# Substitutions in an antibody against a Pseudomonas DUF2513 protein

The starting design is an antibody Fv modelled against a DUF2513 domain-containing protein from Pseudomonas. Every structure and outcome here is computed, and none comes from an assay.

Target: MKRNWNYIKALLEQVEQANRKGILQEHALNVALGHDIHDPAKKEQATHALQLIVKEAFVESTVDASGVETLISLTWRGHDLLDDMRANVARYEFKHFH

Starting design: VH: QVQLQESGPGLVKPSETLSLTCTVSGFLSSWYAYHWVRQAPGKGLEWLGVITFTGRTYYNTPFTSRLTISVDTSKNQFSLKLSSVTAADTAVYYCARSESKVLAHWGQGTLVTVSS VL: EIVLTQSPDFQSVTPKEKVTITCRASQSVGDALHWYQQKPDQSPKLLIKHVSQSMSGIPSRFSGSGSGTDFTLTINSLEAEDAATYYCQQMDERPPTFGQGTKLEIK

Co-folded model of the target and the binder:
Amino acid sequence: MKRNWNYIKALLEQVEQANRKGILQEHALNVALGHDIHDPAKKEQATHALQLIVKEAFVESTVDASGVETLISLTWRGHDLLDDMRANVARYEFKHFH
Amino acid sequence: QVQLQESGPGLVKPSETLSLTCTVSGFLSSWYAYHWVRQAPGKGLEWLGVITFTGRTYYNTPFTSRLTISVDTSKNQFSLKLSSVTAADTAVYYCARSESKVLAHWGQGTLVTVSS
Amino acid sequence: EIVLTQSPDFQSVTPKEKVTITCRASQSVGDALHWYQQKPDQSPKLLIKHVSQSMSGIPSRFSGSGSGTDFTLTINSLEAEDAATYYCQQMDERPPTFGQGTKLEIK
């Protein structure tokens, strides 16, 4: 599955805006998806984007007893990626059609 | 109405590896976390471990050296491998999916007997 | 690890009677305390989640209550089909743990 740079950026922004308690994985995904929450293919793309963000250590997270993750904060690498995405929009350009 | 179904050999020899697969109906969403629980004959329920949506695993302390949980999203499956089994590992094995701090969906269970 | 202690371990009950099963946790589990019913040769069935929230299709005679460390499952008018083993389970902290079970039989 290809990286969805729109979801990656949206998820990093949600973590950047979160307070000291962080943001639940489900809430971050719901906000990033918005109206797409009912599209199974887009849900999987957003979930894949979140998996990459966590796996590549762009965010710090904790995991509860049920396996649900809370995204606590951007790492230094996460800030760098988001800054680069904001400064270099054409490099991350996306064609969108729904 | 998610459905979970365990599959694998019903008989495993001592010292070998017990290997089970849980198939999730429809789409195995990485949105959820997936668990293994077992129950020895006539005994209570024992939680074995979980695999998270990011692929992180957490195992109950007695099993940390022997247990591996993995996921294959292309097949809508997650799996359990328990190495170096003994008769004490004879049990019904259940797979389950968690939601909001509860194991809301369970498979039907599969009996695995460890015997020579 | 959080220990859940159920009481009683076993009870033989006359139909139509009220049954009370208790679950005591070794520390607070918030609202992450759940009740399961297990009949012979079946998987556990979730009856009540988060202390008192009944699952869809569960008869109204089943109810849950409690807070902190002390929780109760109540069956207000026992029916023959309620003969089963009942487990409480916490999922507030890892590892998730189960009570030892309460076996109900019909007299």
């Amino acid at each position: 599955m290809k990286r969805n740079w729109n979801y990656i950026k949206a998820l990093l922004e949600q973590v950047e805006q979160a307070n000291r308690k962080g943001i639940l994985q489900e809430h971050a995904l719901n906000v990033a998806l918005g109206h797409d929450i009912h599209d199974p293919a887009k849900k999987e793309q957003a979930t894949h984007a979140l998996q990459l963000i966590v796996k590549e250590a762009f965010v710090e997270s904790t995991v509860d007893a049920s396996g649900v993750e809370t995204l606590i904060s951007l790492t230094w690498r996460g800030h760098d990626l988001l800054d680069d995405m904001r400064a270099n929009v054409a490099r991350y350009e996306f064609k969108h059609f729904h | 109405q998610v459905q979970l179904q365990e599959s694998g050999p019903g008989l495993v020899k001592p010292s070998e590896t017990l290997s089970l697969t849980c198939t999730v109906s429809g789409f195995l969403s990485s949105w959820y976390a997936y668990h293994w629980v077992r129950q020895a004959p006539g005994k209570g329920l024992e939680w074995l471990g979980v695999i998270t949506f990011t692929g992180r695993t957490y195992y109950n302390t007695p099993f940390t050296s022997r247990l591996t949980i993995s996921v294959d999203t292309s097949k809508n499956q997650f799996s359990l491998k328990l190495s170096s089994v003994t008769a004490a590992d004879t049990a019904v094995y259940y797979c389950a999916r968690s939601e909001s701090k509860v194991l809301a969906h369970w498979g039907q269970g599969t009996l695995v007997t460890v015997s020579s | 690890e959080i220990v859940l202690t159920q009481s009683p371990d076993f009870q033989s009950v006359t139909p139509k009677e009220k049954v009370t099963i208790t679950c005591r946790a070794s520390q607070s589990v918030g609202d992450a305390l759940h009740w399961y019913q297990q009949k012979p040769d079946q998987s556990p069935k979730l009856l009540i989640k988060h202390v008192s929230q009944s699952m869809s299709g569960i008869p109204s005679r089943f109810s849950g209550s409690g807070s902190g460390t002390d929780f109760t499952l109540t069956i207000n008018s026992l029916e023959a089909e309620d003969a089963a083993t009942y487990y409480c389970q916490q999922m507030d902290e890892r590892p998730p743990t189960f009570g030892q079970g309460t076996k109900l039989e019909i007299k």

The prefixes H: and L: mark the binder's heavy and light chains, each numbered sequentially. Target residues have no prefix.

H:W31 in CDR-H1 and H:F53 in CDR-H2 lie against the target's helices. H:T54 and H:R56 reach E69 on a strand, and H:Y58 rests on V63. The target's loop at A65 and S66 sits among H:H35, H:S98, L:M91 and L:R94.

## 1. H:R56->T

Q: How does H:R56->T alter the interaction with the target?

A: The predicted interaction is essentially unaltered, so the start remains the baseline. Arginine in CDR-H2 forms a hydrogen bond with S61 and a salt bridge with E69. The shorter threonine makes no lasting contact, and H:T54 also loses E69. These polar bonds may barely repay the cost of displacing water.

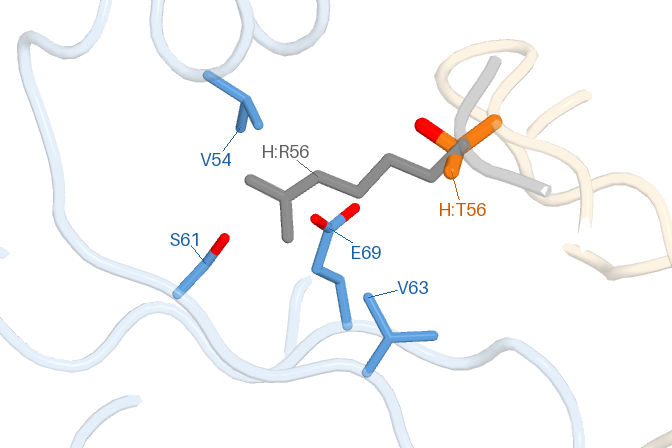
H:R56->T near S61 and E69, with the old side chain gray, the new one orange and target residues blue. Each close-up shows one of several predicted models, with close polar atoms joined by dashes; the discussion ignores those that don't recur across predictions.

## 2. H:F53->Y and H:Y58->R

Q: What do H:F53->Y and H:Y58->R do to the interaction?

A: They are predicted to loosen it greatly and are dropped. In the baseline, H:F53 nestles among Q25, L50, Q51 and E69, while H:Y58 covers V63. The candidate cannot be placed reliably. Burying a new hydroxyl or charge could be costly, but neither substitution can be singled out.

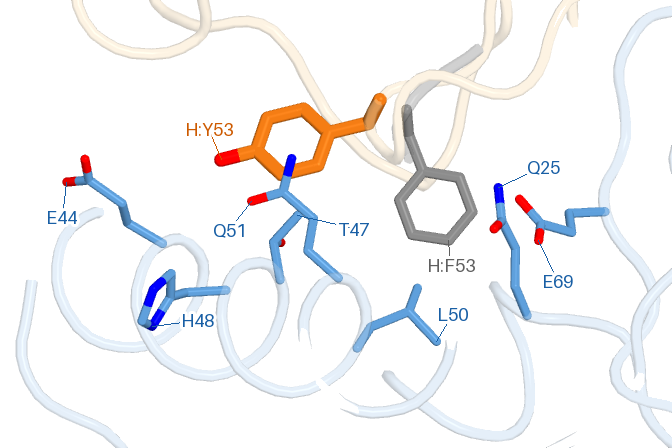
H:F53->Y with Q25, L50, Q51 and E69.

## 3. H:W31->E and H:F53->V

Q: With H:W31->E and H:F53->V, would the binder hold the target more firmly?

A: No, far less firmly in the prediction, and the baseline stands. Both aromatic rings facing the helices are removed, and no dependable binding arrangement emerges. Glutamate may be poorly suited to the nonpolar L29, L33 and I37 that tryptophan covers, though this pair cannot separate the two effects.

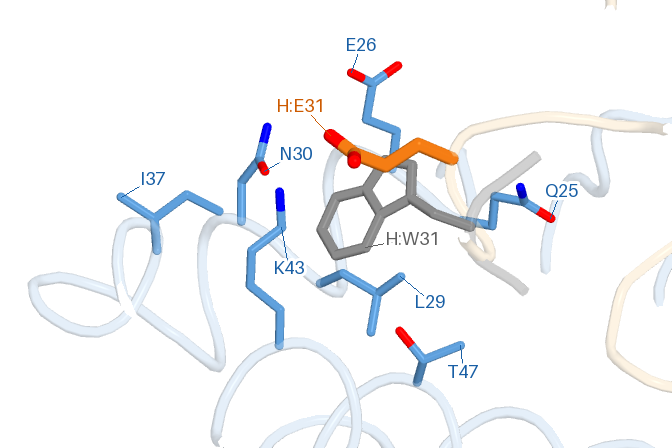
H:W31->E laid onto the earlier design's pose, near Q25, L29, I37 and K43.

## 4. H:S98->V

Q: Is H:S98->V beneficial, detrimental or neutral?

A: Beneficial for predicted binding, and it becomes the baseline. Valine in CDR-H3 gives up serine's hydrogen bond to the S66 backbone but still rests against that residue. H:K101 gains a salt bridge to D64 and contact with V68, and H:F27 meets P40. The branched side chain may steady CDR-H3 in a useful shape.

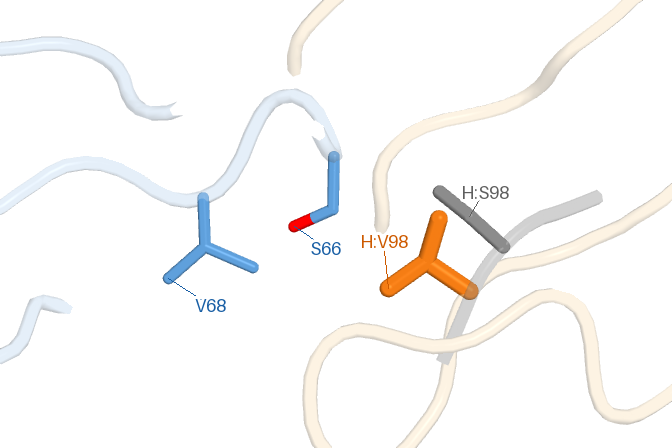
H:S98->V beside S66 and V68.

## 5. H:W31->L

Q: Does H:W31->L make the binder less effective?

A: No, it is predicted to be about equally effective, and tryptophan stays. Leucine keeps the backbone hydrogen bond to Q25 and contact with L29, while exchanging E26, N30, L33, I37 and K43 for T47 and L50. This helical surface seems to accept more than one nonpolar shape.

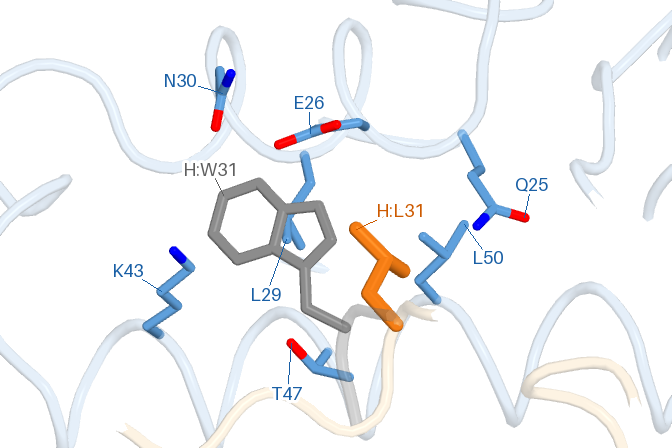
H:W31->L among Q25, L29, T47 and L50.

## 6. L:M91->L and L:D92->R

Q: How do L:M91->L and L:D92->R alter the interaction?

A: They leave the computed interaction much as it is, and neither is kept. Leucine in CDR-L3 retains methionine's contact with S66 but loses A65. Position L:92 only grazes A65 with either side chain, which may explain why reversing its charge is tolerated.

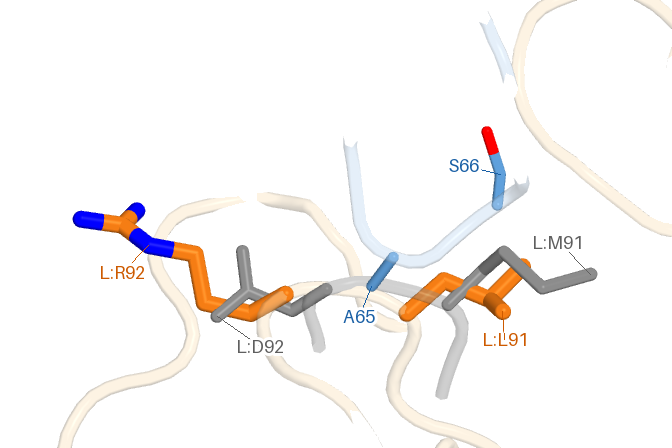
L:M91->L and L:D92->R beside A65 and S66.

## 7. H:H35->Q and H:V50->S

Q: What do H:H35->Q and H:V50->S do to the interaction?

A: Nothing notable; the modelled interaction holds, as does the baseline. Glutamine preserves histidine's hydrogen bond to the S66 backbone without its packing, and H:50 stays at the fringe of the target's loop. Gains elsewhere, including H:T52 against V63, may offset losses such as L:M91 against A65.

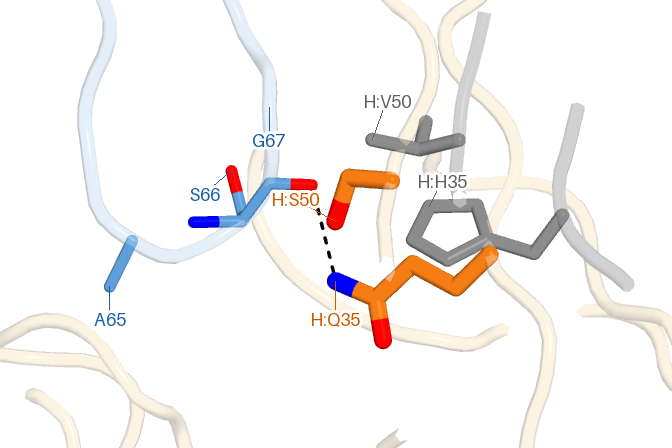
H:H35->Q and H:V50->S near A65, S66 and G67.

## 8. H:W31->Q

Q: With H:W31->Q, would the binder hold on more firmly?

A: No, it is expected to hold about as firmly as before, so tryptophan remains. Glutamine keeps only the backbone bond to Q25 and contact with L29, and H:F27 leaves P40. Tryptophan, leucine and glutamine all share the Q25 and L29 contacts, suggesting that the large ring's wider reach adds little.

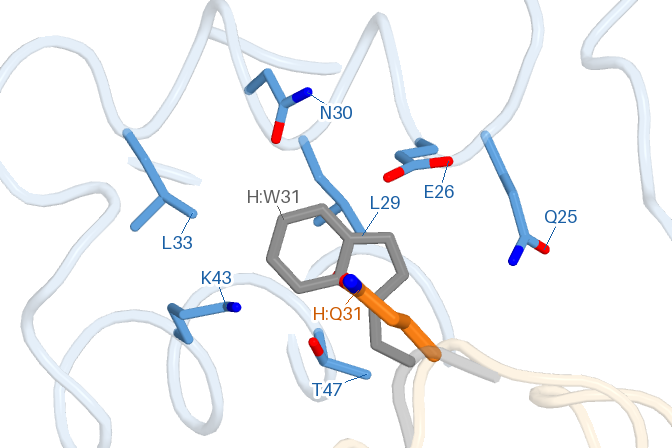
H:W31->Q near Q25, L29 and L33.

## 9. L:E93->Y and L:P96->M

Q: Which label fits L:E93->Y with L:P96->M: beneficial, detrimental or neutral?

A: Detrimental, by prediction, and the pair is set aside. Methionine meets A65 more fully than proline does, while L:93 still only brushes it. However, E69 loses its contact with H:F53 and its salt bridge to H:R56, and H:K101 leaves V68. Reshaping CDR-L3 may shift the heavy chain's seating, and either substitution could be responsible.

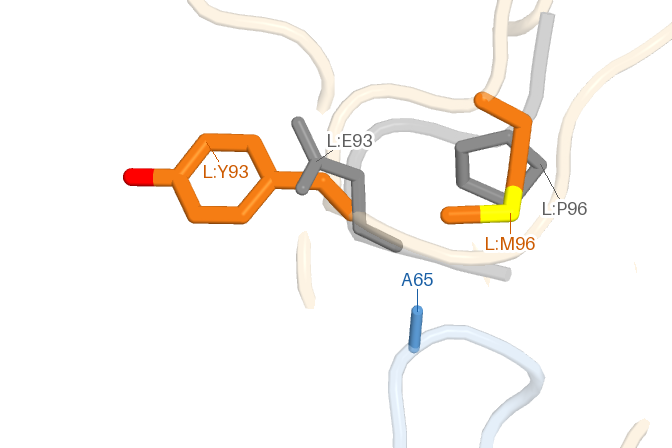
L:E93->Y and L:P96->M beside A65.

## 10. H:F53->V

Q: Does H:F53->V alone make the binder less effective?

A: No, it is predicted to be more effective and becomes the baseline. Valine keeps the contact with Q25 and the backbone hydrogen bond to Q51, but sheds the ring's packing against L50, Q51 and E69. H:W31 also loses its Q25 bond and E26 contact. These losses do not explain the gain; perhaps a smaller residue fits with less strain. The result casts suspicion on H:W31->E in candidate 3, although that baseline differs.

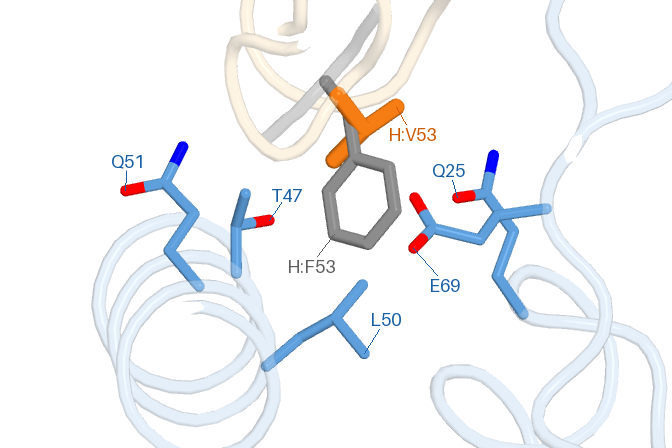
H:F53->V among Q25, L50, Q51 and E69.

## 11. H:G55->L

Q: How does H:G55->L alter the interaction?

A: The predicted interaction is enhanced, and leucine joins the baseline. Glycine makes no stable contact from this part of CDR-H2, whereas leucine lies against Q51 on a target helix. Covering that surface while preserving the other contacts plausibly accounts for the gain.

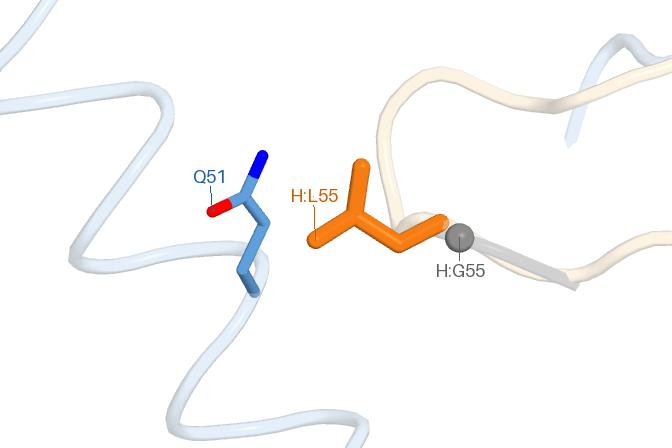
H:G55->L beside Q51.

## 12. H:S100->D

Q: What does H:S100->D do to the interaction?

A: Nothing notable in the prediction, and serine stays. Neither side chain engages the target steadily from this CDR-H3 position, so the added negative charge probably faces water.

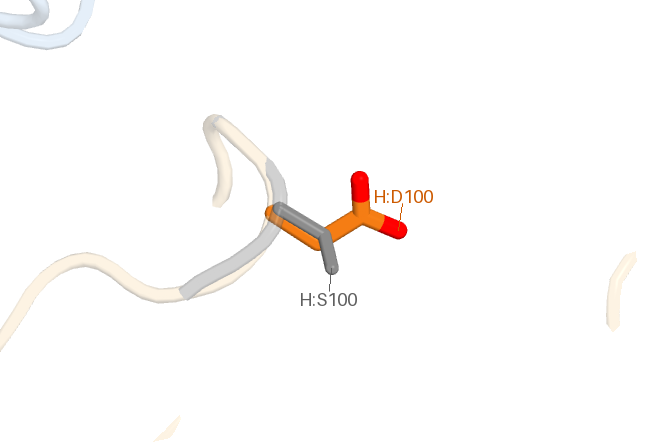
H:S100->D, with no target residue close enough to draw.

## 13. H:L55->N and L:R94->N

Q: With H:L55->N and L:R94->N, would the binder grip more firmly?

A: No, the modelled grip is far weaker, and both are dropped. H:N55 hardly reaches Q51. L:N94 still touches A65 but lacks arginine's hydrogen bonds to the V63 and D64 backbone, and L:M91 slips off A65. Asparagine seems too short to replace arginine here, but the loss cannot be apportioned between the two sites.

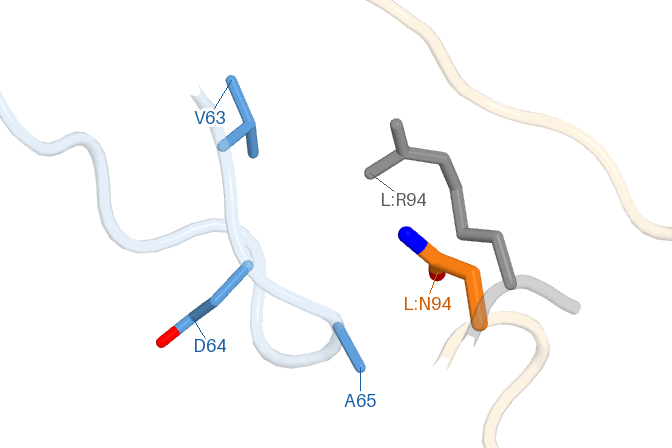
L:R94->N near V63, D64 and A65.

## 14. H:V98->T

Q: Is H:V98->T beneficial, detrimental or neutral?

A: Detrimental to computed binding, so valine stays. Threonine has nearly the same shape, keeps the S66 contact and restores the hydrogen bond to its backbone. Both serine and threonine make that bond and both trail valine, suggesting that stripping water from a hydroxyl here costs more than the bond returns.

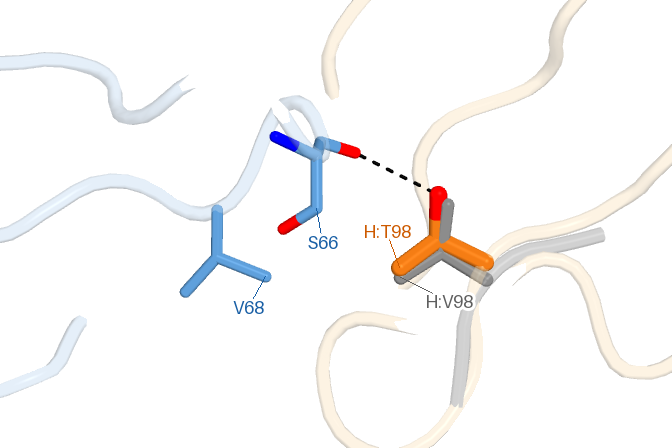
H:V98->T beside S66 and V68.

## 15. H:V53->T

Q: Does H:V53->T make the binder less effective?

A: Yes, it is predicted to be less effective, and valine is retained. Threonine still rests on Q25, but the backbone hydrogen bond to Q51 disappears. Since valine outperforms both the larger phenylalanine and the similarly sized threonine, the site appears to prefer a compact, nonpolar residue.

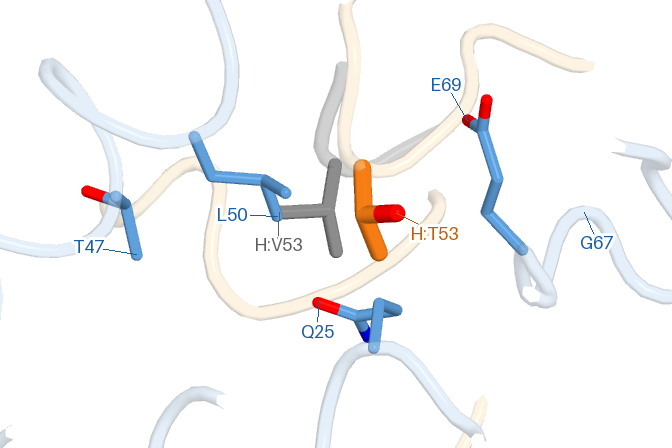
H:V53->T near Q25, T47 and L50.

## 16. H:S29->V and H:R56->K

Q: How do H:S29->V and H:R56->K alter the interaction?

A: The modelled interaction is enhanced, and both enter the baseline. Lysine keeps arginine's bonds to S61 and E69, while H:29 has no persistent target contact before or after. Its neighbours gain some: H:L28 meets P40, and H:S30 forms a hydrogen bond with E44. H:T52 also reaches V63, while H:A33 leaves G67. A resettling of CDR-H1 may help, but neither substitution can take sole credit.

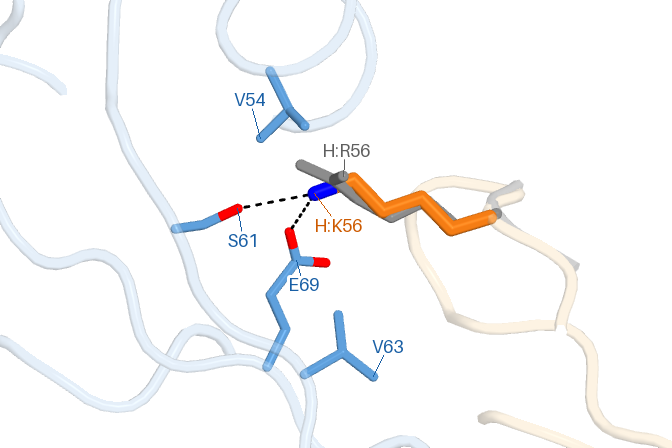
H:R56->K near S61, V63 and E69.

## 17. H:L55->Y

Q: What does H:L55->Y do to the interaction?

A: Nothing notable; predicted binding holds, and leucine stays. Tyrosine also lies against Q51 and adds a hydrogen bond to it. Meanwhile H:W31 trades L29 and L33 for P40 and a bond to E44, and H:L28 loses P40. The gains and losses may cancel.

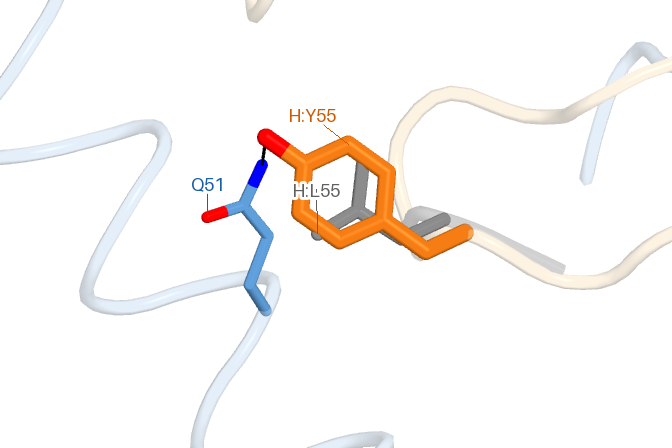
H:L55->Y beside Q51.

## 18. H:K101->H

Q: Does H:K101->H make the binder less effective?

A: No, it is expected to be about as effective, and lysine stays. Histidine in CDR-H3 keeps the V68 contact and replaces the salt bridge to D64 with a hydrogen bond. A polar partner for D64 may suffice without a full positive charge.

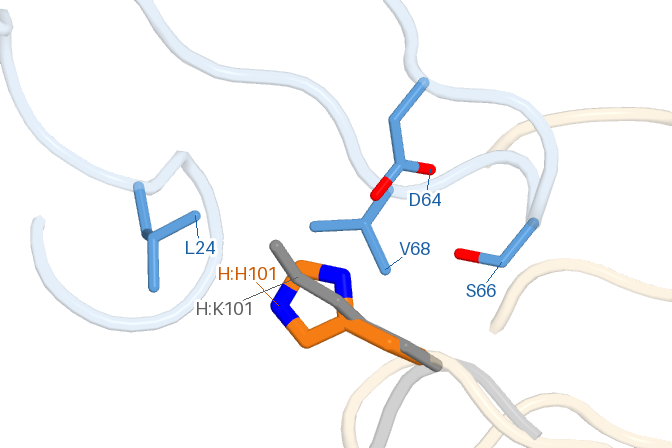
H:K101->H near D64 and V68.

## The overall best

Candidate 16 is the best of the series, with a confidently modelled interface and far better predicted binding than the start. It carries H:S29->V, H:F53->V, H:G55->L, H:R56->K and H:S98->V.

Final design: VH: QVQLQESGPGLVKPSETLSLTCTVSGFLVSWYAYHWVRQAPGKGLEWLGVITVTLKTYYNTPFTSRLTISVDTSKNQFSLKLSSVTAADTAVYYCARVESKVLAHWGQGTLVTVSS VL: EIVLTQSPDFQSVTPKEKVTITCRASQSVGDALHWYQQKPDQSPKLLIKHVSQSMSGIPSRFSGSGSGTDFTLTINSLEAEDAATYYCQQMDERPPTFGQGTKLEIK

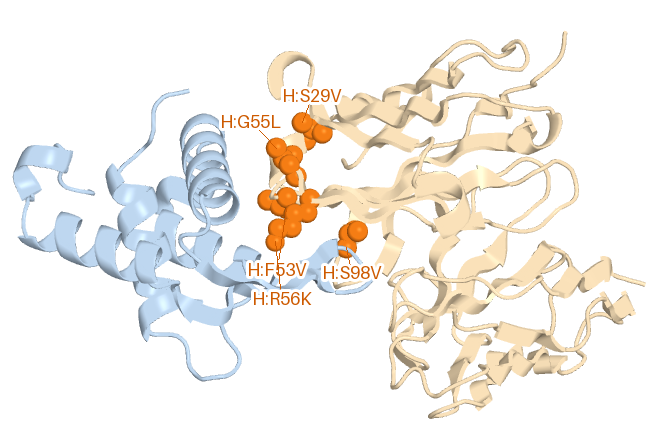
The final complex, with the target pale blue, the binder pale orange and side chains that differ from the start as orange spheres.

## What this target wants from a binder

The predictions favor compact, nonpolar valines at H:53, against Q25, and H:98, against S66. At H:55 they favor a side chain large enough to cover Q51, such as leucine or tyrosine. Valine at H:29 and lysine at H:56 help as a pair, although the salt bridge from H:56 to E69 appears dispensable in the starting design.

Around the target's loop, the favored designs place hydrogen-bond donors at H:35 for S66, H:101 for D64, and L:94 for the V63 and D64 backbone. The first two tolerate another polar residue, while arginine is the safer choice at L:94. Against L29 on the helices, H:31 accepts tryptophan, leucine or glutamine.

The predictions disfavor small hydroxyl side chains at H:53 and H:98, even when one adds a hydrogen bond. Paired substitutions also give grounds for caution, without individual blame, about H:E31, H:Y53 with H:R58, H:N55 with L:N94, and L:Y93 with L:M96.